The target is an excisionase from Hyphomonadaceae, and the binder is an antibody Fv directed at a largely helical site on it.

Target sequence: MNTMTNNSQSTDSKLRPAFATIKDWVTISGISRSKTYELLNIGDLKAVRVGGRTLIDVEAGLDWLGQQPQWNGKS

Starting design: VH: EVQLVESGGGLVQPGGSLRLSCATSGFTSSSYFMSWVRQAPGKGLVWIGEVLNDNSILNYTPSLKDQFTISRDNAKNTLYLQMNSLRAEDTAVYYCTRQRNSDGRNDDDALEYWGQGTLVTVSS VL: DIQMTQSPSSLSASVGDRVTITCRASQDISGYLNWYQQKPGKAPKLLIYYADTLESGVPSRFSGSGSGTDFTFTISSLQPEDIATYYCQQTYDDPYTFGQGTKLEIK

Computed backbone of the complex, before any changes:
């Protein structure tokens, strides 16, 4: 956990967690809950289970996103 | 028109089993997550669990997981709740529900459509 | 499990009154809070999703607000047909738990 010098302005929309619940991962990544589970099932996203909760490895997930095909903006 | 119609409720003895069905219409079944919710007489709502687009992902209230199994048959537009080892405290009206899908920004999973419910009475 | 606590458990109000019901989550649920109305003998009906968004067809006298742990449901001008029990529900993390309900009566 990062300790920040504290301020309560809009940047408190939160620190990026190292592991995220499914809903937080949806917010971080923009990938829907349905697609997130699909990606977990095929192994493209990594997660752990702690006490029955699924927690997404955010760094690994964002790295996977960075490897996806780039948008092809032909003009 | 979206419709959800539960069936299969009735009187069952403690220790017994029952399978509830929920017939769906008016939407593409595989496009939506679905849930079961129950309500004991005079009591509040209890979320039982959900099944995603197909049967690959099932989430349950932990205390109910060993007793109830949710499944769906999208070809038949039907959602199921298999209930086992029933006890008096399982007496309730059981509702099937269809969750909202989001456009990928927020999966709020609110329970947008509800059937009218089917009563299960567990009594000796 | 995330516990949802509604206040009050019951209330009576007159037609035209502003009615406020609160819901508190045992942990931060962001905006994943929904409100349902259940009239006697009927299935629940979704009124508000994601804290403040009205479901299609729901009268504008109903509103919601809040984020994090504290949420408010308001009826700006109570109508006779609003007799019901109201439930909040979090959908941040499974199990998707409900509040205990608030029974609303008309004086």

Numbering is sequential along each chain. The target site presents basic residues (Lys23, Arg33, Arg53), acidic residues (Asp24, Glu38), small polar residues (Thr21, Ser34) and the aromatic Tyr37. All structures and outcomes are computed, and none comes from an assay.

## Candidate 1

The changes are heavy-chain F33M+D109E. Phe33 rests against target Arg33 and Ser34, while Asp109 forms salt bridges with target Lys23 and Arg33. The variant is predicted to bind more weakly than the starting sequence, which remains the working design. No reliable pose emerges, but losing the ring or displacing the carboxylate may disturb the fit around target Arg33.

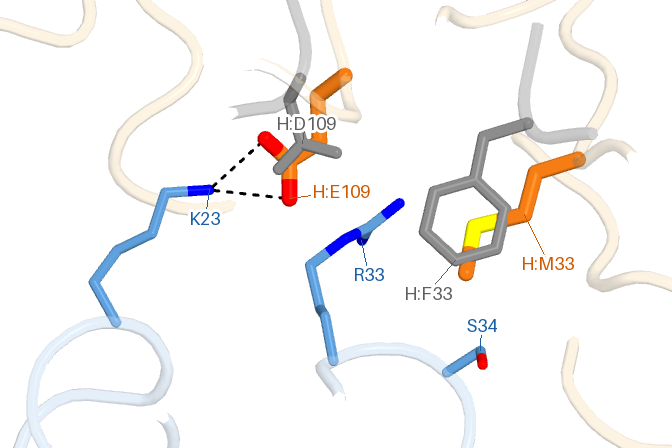
Heavy-chain F33M+D109E is shown with target Lys23, Arg33 and Ser34, with old side chains gray, new ones orange and target residues blue. These views use one predicted model apiece and draw its polar contacts as dashes; a bond that most other predictions lack is treated as absent in the text.

## Candidate 2

Heavy-chain E50W+G104N accompanies light-chain Y92A. Glu50 pairs with target Arg33, Gly104 grazes target Ser32, and Tyr92 hydrogen-bonds to target Thr21 and Asp24 while lying against Lys23. The changes presumably make the binder inferior to the working design. Its placement is uncertain, and loss of either the salt bridge or the tyrosine contacts could be responsible.

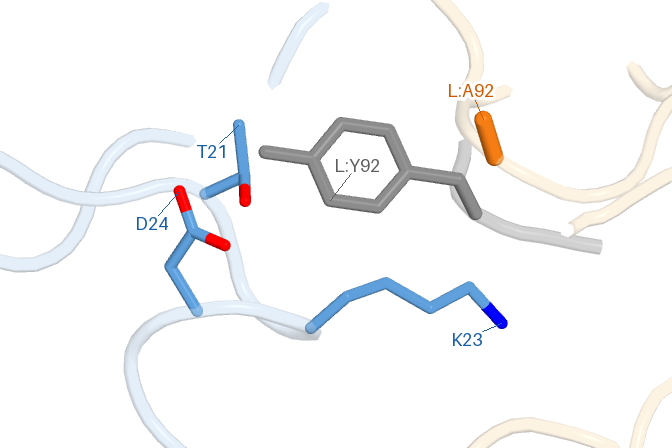
Light-chain Y92A is shown with target Thr21, Lys23 and Asp24.

## Candidate 3

Heavy-chain L52F replaces a leucine touching target Tyr37, and light-chain Y92R replaces the tyrosine at target Thr21, Lys23 and Asp24. Predicted affinity is about the same, and neither change is kept. Phe52 meets target Ser34, and Arg92 forms a salt bridge with target Asp24. These contacts may compensate for those lost.

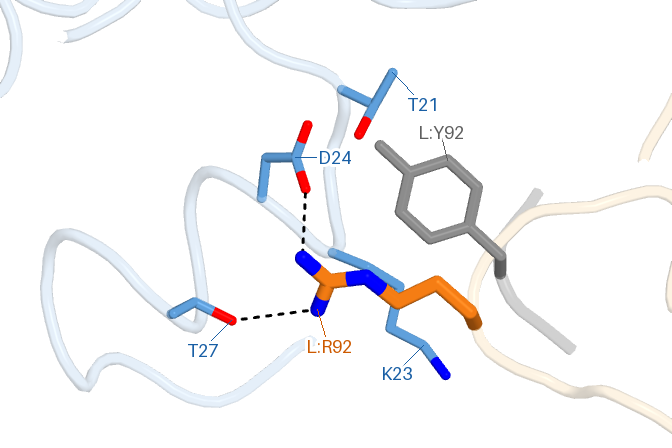
Light-chain Y92R is shown with target Thr21, Lys23, Asp24 and Thr27.

## Candidate 4

Heavy-chain N53D+S56T is combined with light-chain Y96I. Asn53 hydrogen-bonds to target Ser34, Ser56 brushes target Asn41, and Tyr96 lightly touches target Lys23 and Arg33. The modelled grip is looser than before. New contacts cannot be assigned with confidence, although Asp53 might be repelled by target Glu38.

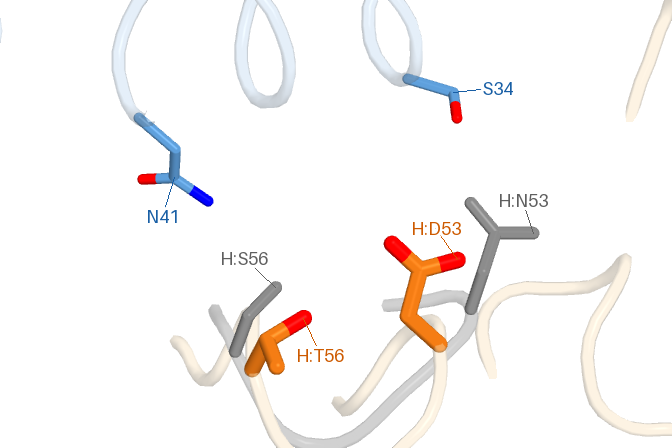
Heavy-chain N53D+S56T is overlaid on the earlier pose, with target Ser34 and Asn41.

## Candidate 5

In heavy-chain S31K+L52F, the original serine has no persistent target contact and the leucine touches target Tyr37. The computed interaction is strengthened, and both changes enter the working design. Phe52 lies against target Ser34, Lys31 finds no lasting partner, and light-chain Tyr92 gains packing with target Thr21. The larger ring may fill the interface better, but neither change is tested alone.

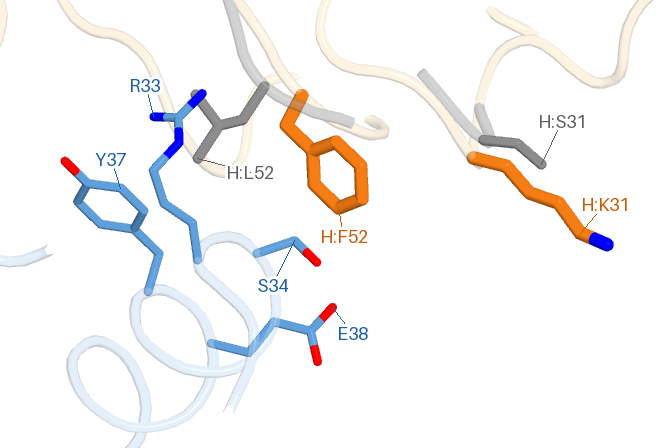
Heavy-chain S31K+L52F is shown with target Arg33, Ser34, Tyr37 and Glu38.

## Candidate 6

The changes are heavy-chain F33L+N59M+Q99W. Phe33 now covers target Arg33, Ser34 and Tyr37, Asn59 hydrogen-bonds to that tyrosine, and Gln99 just reaches that arginine. Predicted binding comes out far weaker than for the working design. With no dependable pose, lost aromatic packing and crowding by tryptophan are only possible explanations.

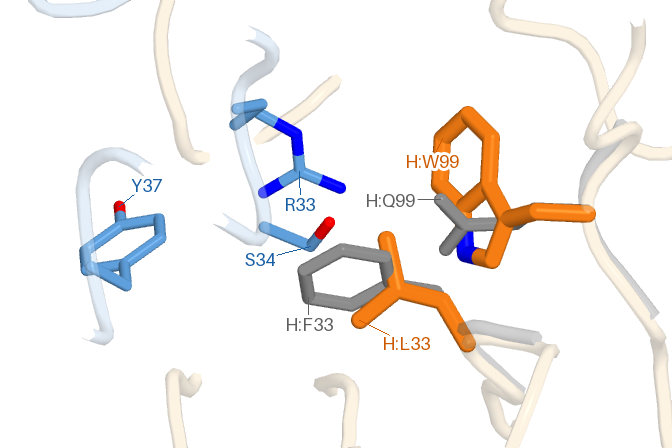
Heavy-chain F33L+Q99W is overlaid on the earlier pose, with target Arg33, Ser34 and Tyr37.

## Candidate 7

Heavy-chain N53K replaces a CDR-H2 asparagine that no longer holds a stable target contact. The variant is expected to bind on par with the working design, which stays unchanged. Lys53 packs against target Glu38 and forms a salt bridge with it. The cost of desolvating the charges and ordering a flexible lysine may cancel the attraction.

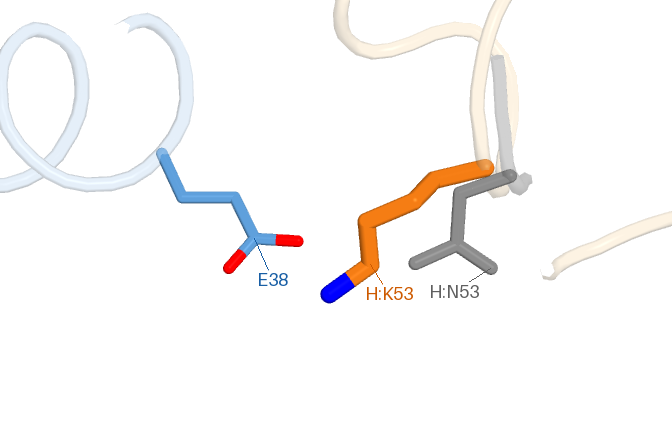
Heavy-chain N53K is shown with target Glu38.

## Candidate 8

Heavy-chain F33D+I57R accompanies light-chain Y92L. Phe33 contacts target Arg33, Ser34 and Tyr37, Ile57 also touches Tyr37, and Tyr92 engages target Thr21, Lys23 and Asp24. The changes are predicted to make the binder far inferior to the working design. The pose is unresolved, but charged side chains may be poor substitutes for nonpolar packing at target Tyr37, and leucine cannot supply the hydrogen bonds of light-chain Tyr92.

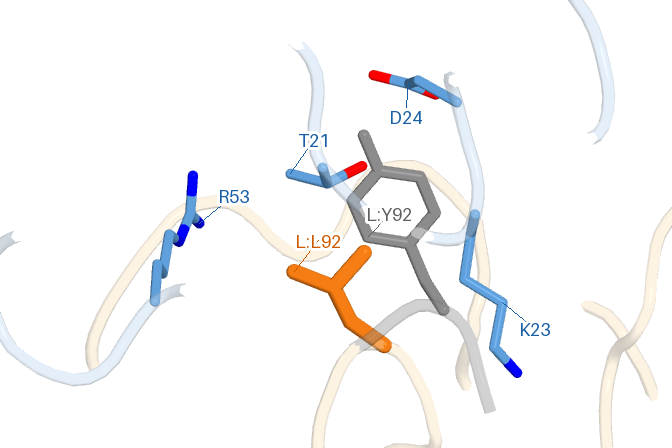
Light-chain Y92L is shown with target Thr21, Lys23, Asp24 and Arg53.

## Candidate 9

Heavy-chain D109Q is combined with light-chain Y32Q+Y92S. All three original residues contact target Lys23; Asp109 also pairs with target Arg33, and Tyr92 bonds to target Thr21 and Asp24. Computed affinity is much lower. No trustworthy geometry results, though stripping both negative charge and aromatic surface from around the target lysine is a plausible cause.

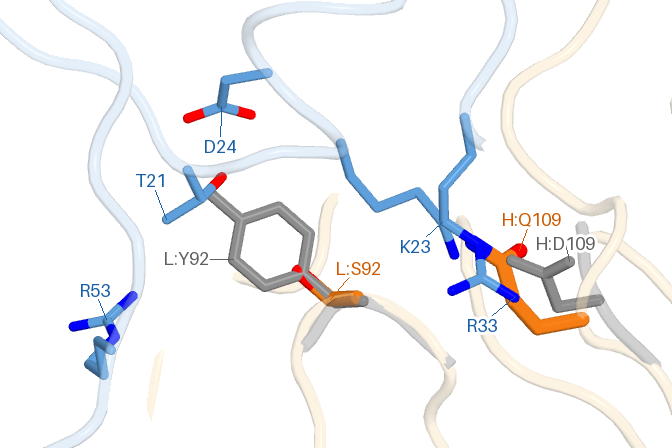
Heavy-chain D109Q and light-chain Y92S are overlaid on the earlier pose, with target Thr21, Lys23, Asp24, Arg33 and Arg53.

## Candidate 10

The changes are heavy-chain T28I+N53K+N59H. Thr28 and Asn53 lack consistent target contacts, whereas Asn59 hydrogen-bonds to target Tyr37. The predicted grip is tighter, and all three changes are carried forward.

Lys53 pairs with target Glu38, His59 packs against target Tyr37, and Ile28 has no regular partner. In CDR-H3, Gly104 gains a backbone hydrogen bond to target Ser34, although Asp103 nears the like-charged target Glu38 and Asp107 loses its packing with target Ser32. Because N53K alone is neutral, the gain may reflect ring packing by His59 or the changes acting together.

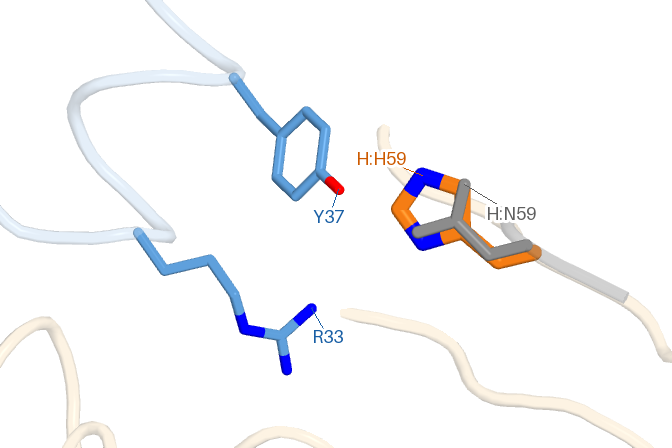
Heavy-chain N59H is shown with target Arg33 and Tyr37.

## Candidate 11

Heavy-chain D109E lengthens the acid bridging target Lys23 and Arg33, and light-chain Y32E replaces a ring lying against that lysine. The modelled interaction is greatly weakened. The new side chains cannot be placed reliably, but the result suggests that extra negative charge does not substitute for shape and reach near these basic residues.

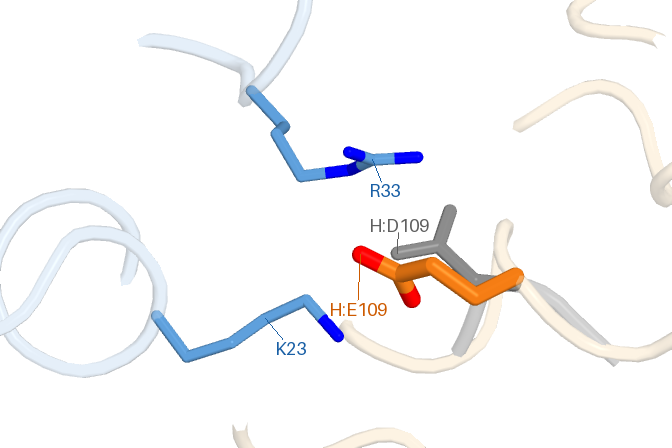
Heavy-chain D109E is overlaid on the earlier pose, with target Lys23 and Arg33.

## Candidate 12

Light-chain P95W replaces a CDR-L3 proline with no sustained target contact. Predicted binding comes out stronger, and the change joins the working design. Trp95 packs against target Arg53, as does neighboring Asp94, which also gains a hydrogen bond to the backbone of target Thr54. Heavy-chain Asp107 loses its backbone hydrogen bond to target Lys23. The indole probably offers the arginine a broad, electron-rich surface, and removing proline may let the loop settle closer.

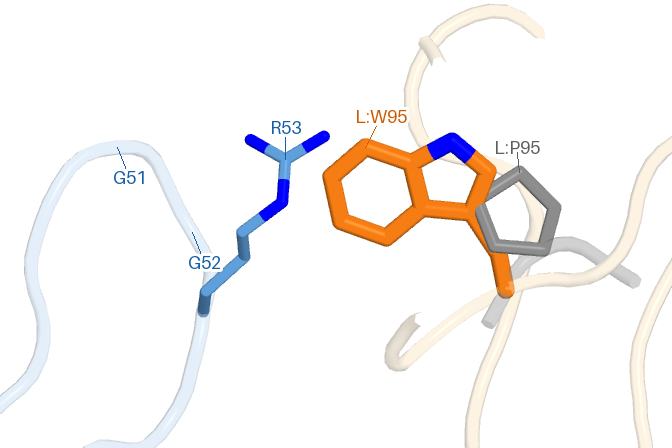
Light-chain P95W is shown with target Gly51, Gly52 and Arg53.

## Candidate 13

Heavy-chain E50N and light-chain D93Q replace acids that form salt bridges with target Arg33 and Arg53, respectively. Expected affinity is much lower than for the working design. The arrangement of the complex is uncertain, but neutral amides cannot balance the arginine charges, so at least one of these bridges probably matters.

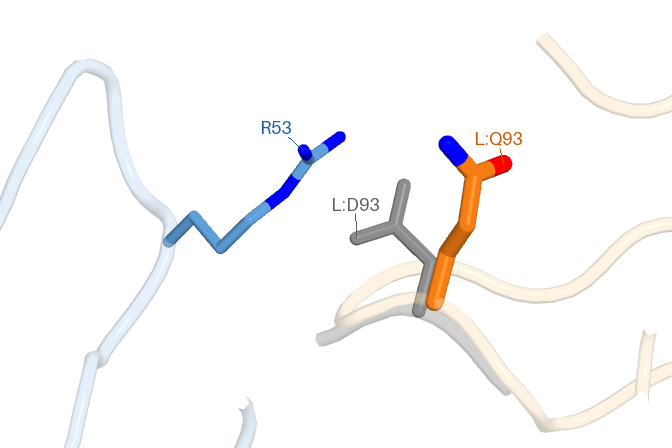
Light-chain D93Q is shown with target Arg53.

## Candidate 14

Heavy-chain S56I+R105P accompanies light-chain D94E. Ser56 makes a backbone hydrogen bond to target Asn41, Arg105 skims target Ser32, and Asp94 contacts target Arg53 and Thr54. The modelled grip is neither appreciably tighter nor looser, so the working design stands.

Glu94 keeps those partners and adds a salt bridge with target Arg49, packing with Ile22 and further hydrogen bonding to Thr54. Pro105 meets target Val26. These gains may be offset because Ile56 only grazes target Asn41 and light-chain Asp93 loses packing with target Arg53.

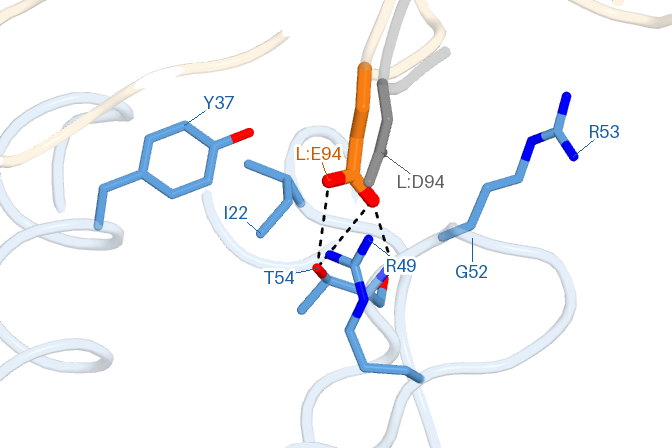
Light-chain D94E is shown with target Ile22, Tyr37, Arg49, Gly52, Arg53 and Thr54.

## Candidate 15

Heavy-chain K53P+H59N is combined with light-chain W95A. Lys53 pairs with target Glu38, His59 rests on target Tyr37, and Trp95 lies against target Arg53. The variant is predicted to bind far more weakly than the working design.

Pro53 only brushes target Ser34, and Asn59 and Ala95 hold no stable contacts. The pose shifts: heavy-chain Phe52 moves from target Ser34 to Tyr37, and heavy-chain Asp109 loses its salt bridge and packing with target Arg33. One or more of the replaced residues may therefore help keep the central contacts aligned.

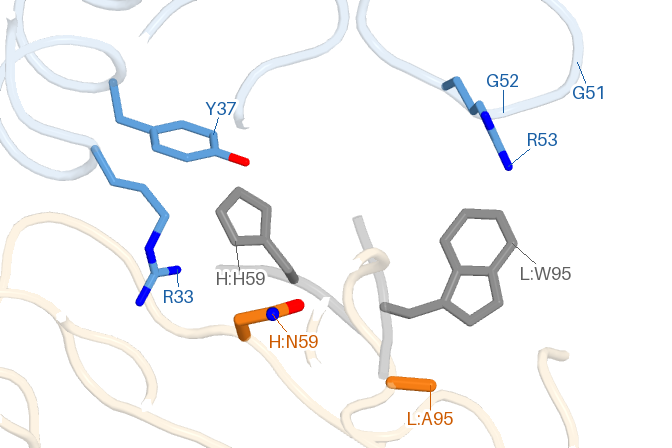
Heavy-chain H59N and light-chain W95A are shown with target Arg33, Tyr37, Gly51, Gly52 and Arg53.

## Final design and site preferences

The best design is candidate 12, carrying heavy-chain T28I+S31K+L52F+N53K+N59H and light-chain P95W. Its predicted binding is far stronger than that of the starting design, and its interface is modelled with moderate confidence.

Final sequence: VH: EVQLVESGGGLVQPGGSLRLSCATSGFISSKYFMSWVRQAPGKGLVWIGEVFKDNSILHYTPSLKDQFTISRDNAKNTLYLQMNSLRAEDTAVYYCTRQRNSDGRNDDDALEYWGQGTLVTVSS VL: DIQMTQSPSSLSASVGDRVTITCRASQDISGYLNWYQQKPGKAPKLLIYYADTLESGVPSRFSGSGSGTDFTFTISSLQPEDIATYYCQQTYDDWYTFGQGTKLEIK

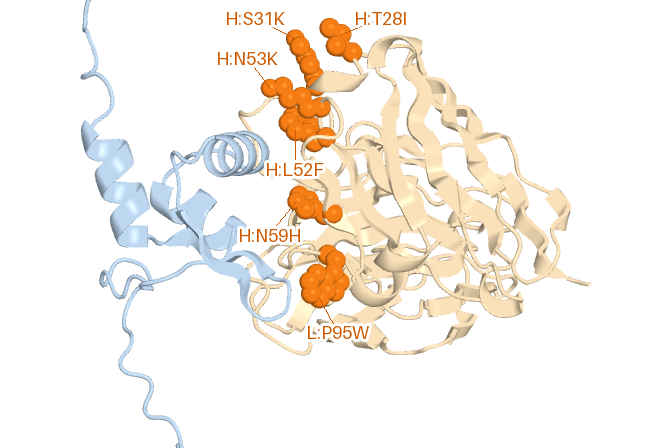
The whole final complex is shown with the target pale blue, the binder pale orange and side chains that differ from the start as orange spheres.

The predictions favor meeting each of the site's main basic residues with both an acid and an aromatic ring. Target Arg33 takes heavy-chain Glu50, Asp109 and Phe33, with a hydrogen bond from light-chain Tyr96. Target Lys23 takes heavy-chain Asp109 and light-chain Tyr32 and Tyr92. Target Arg53 takes light-chain Asp93 and Trp95, the latter being the only gain isolated by a single change.

Along target Ser34 and Tyr37, the favored designs present rings and nonpolar surface through heavy-chain Phe33, Phe52, Ile57 and His59. Heavy-chain Lys53 complements target Glu38 but brings no clear predicted gain alone.

The predictions disfavor combinations that neutralize the salt-bridging acids, lengthen heavy-chain Asp109, or remove the rings at heavy-chain position 33 and light-chain positions 32, 92 and 95, although arginine at light-chain position 92 is tolerated alongside heavy-chain L52F. Because every loss involves several changes, the contribution of each position remains an inference.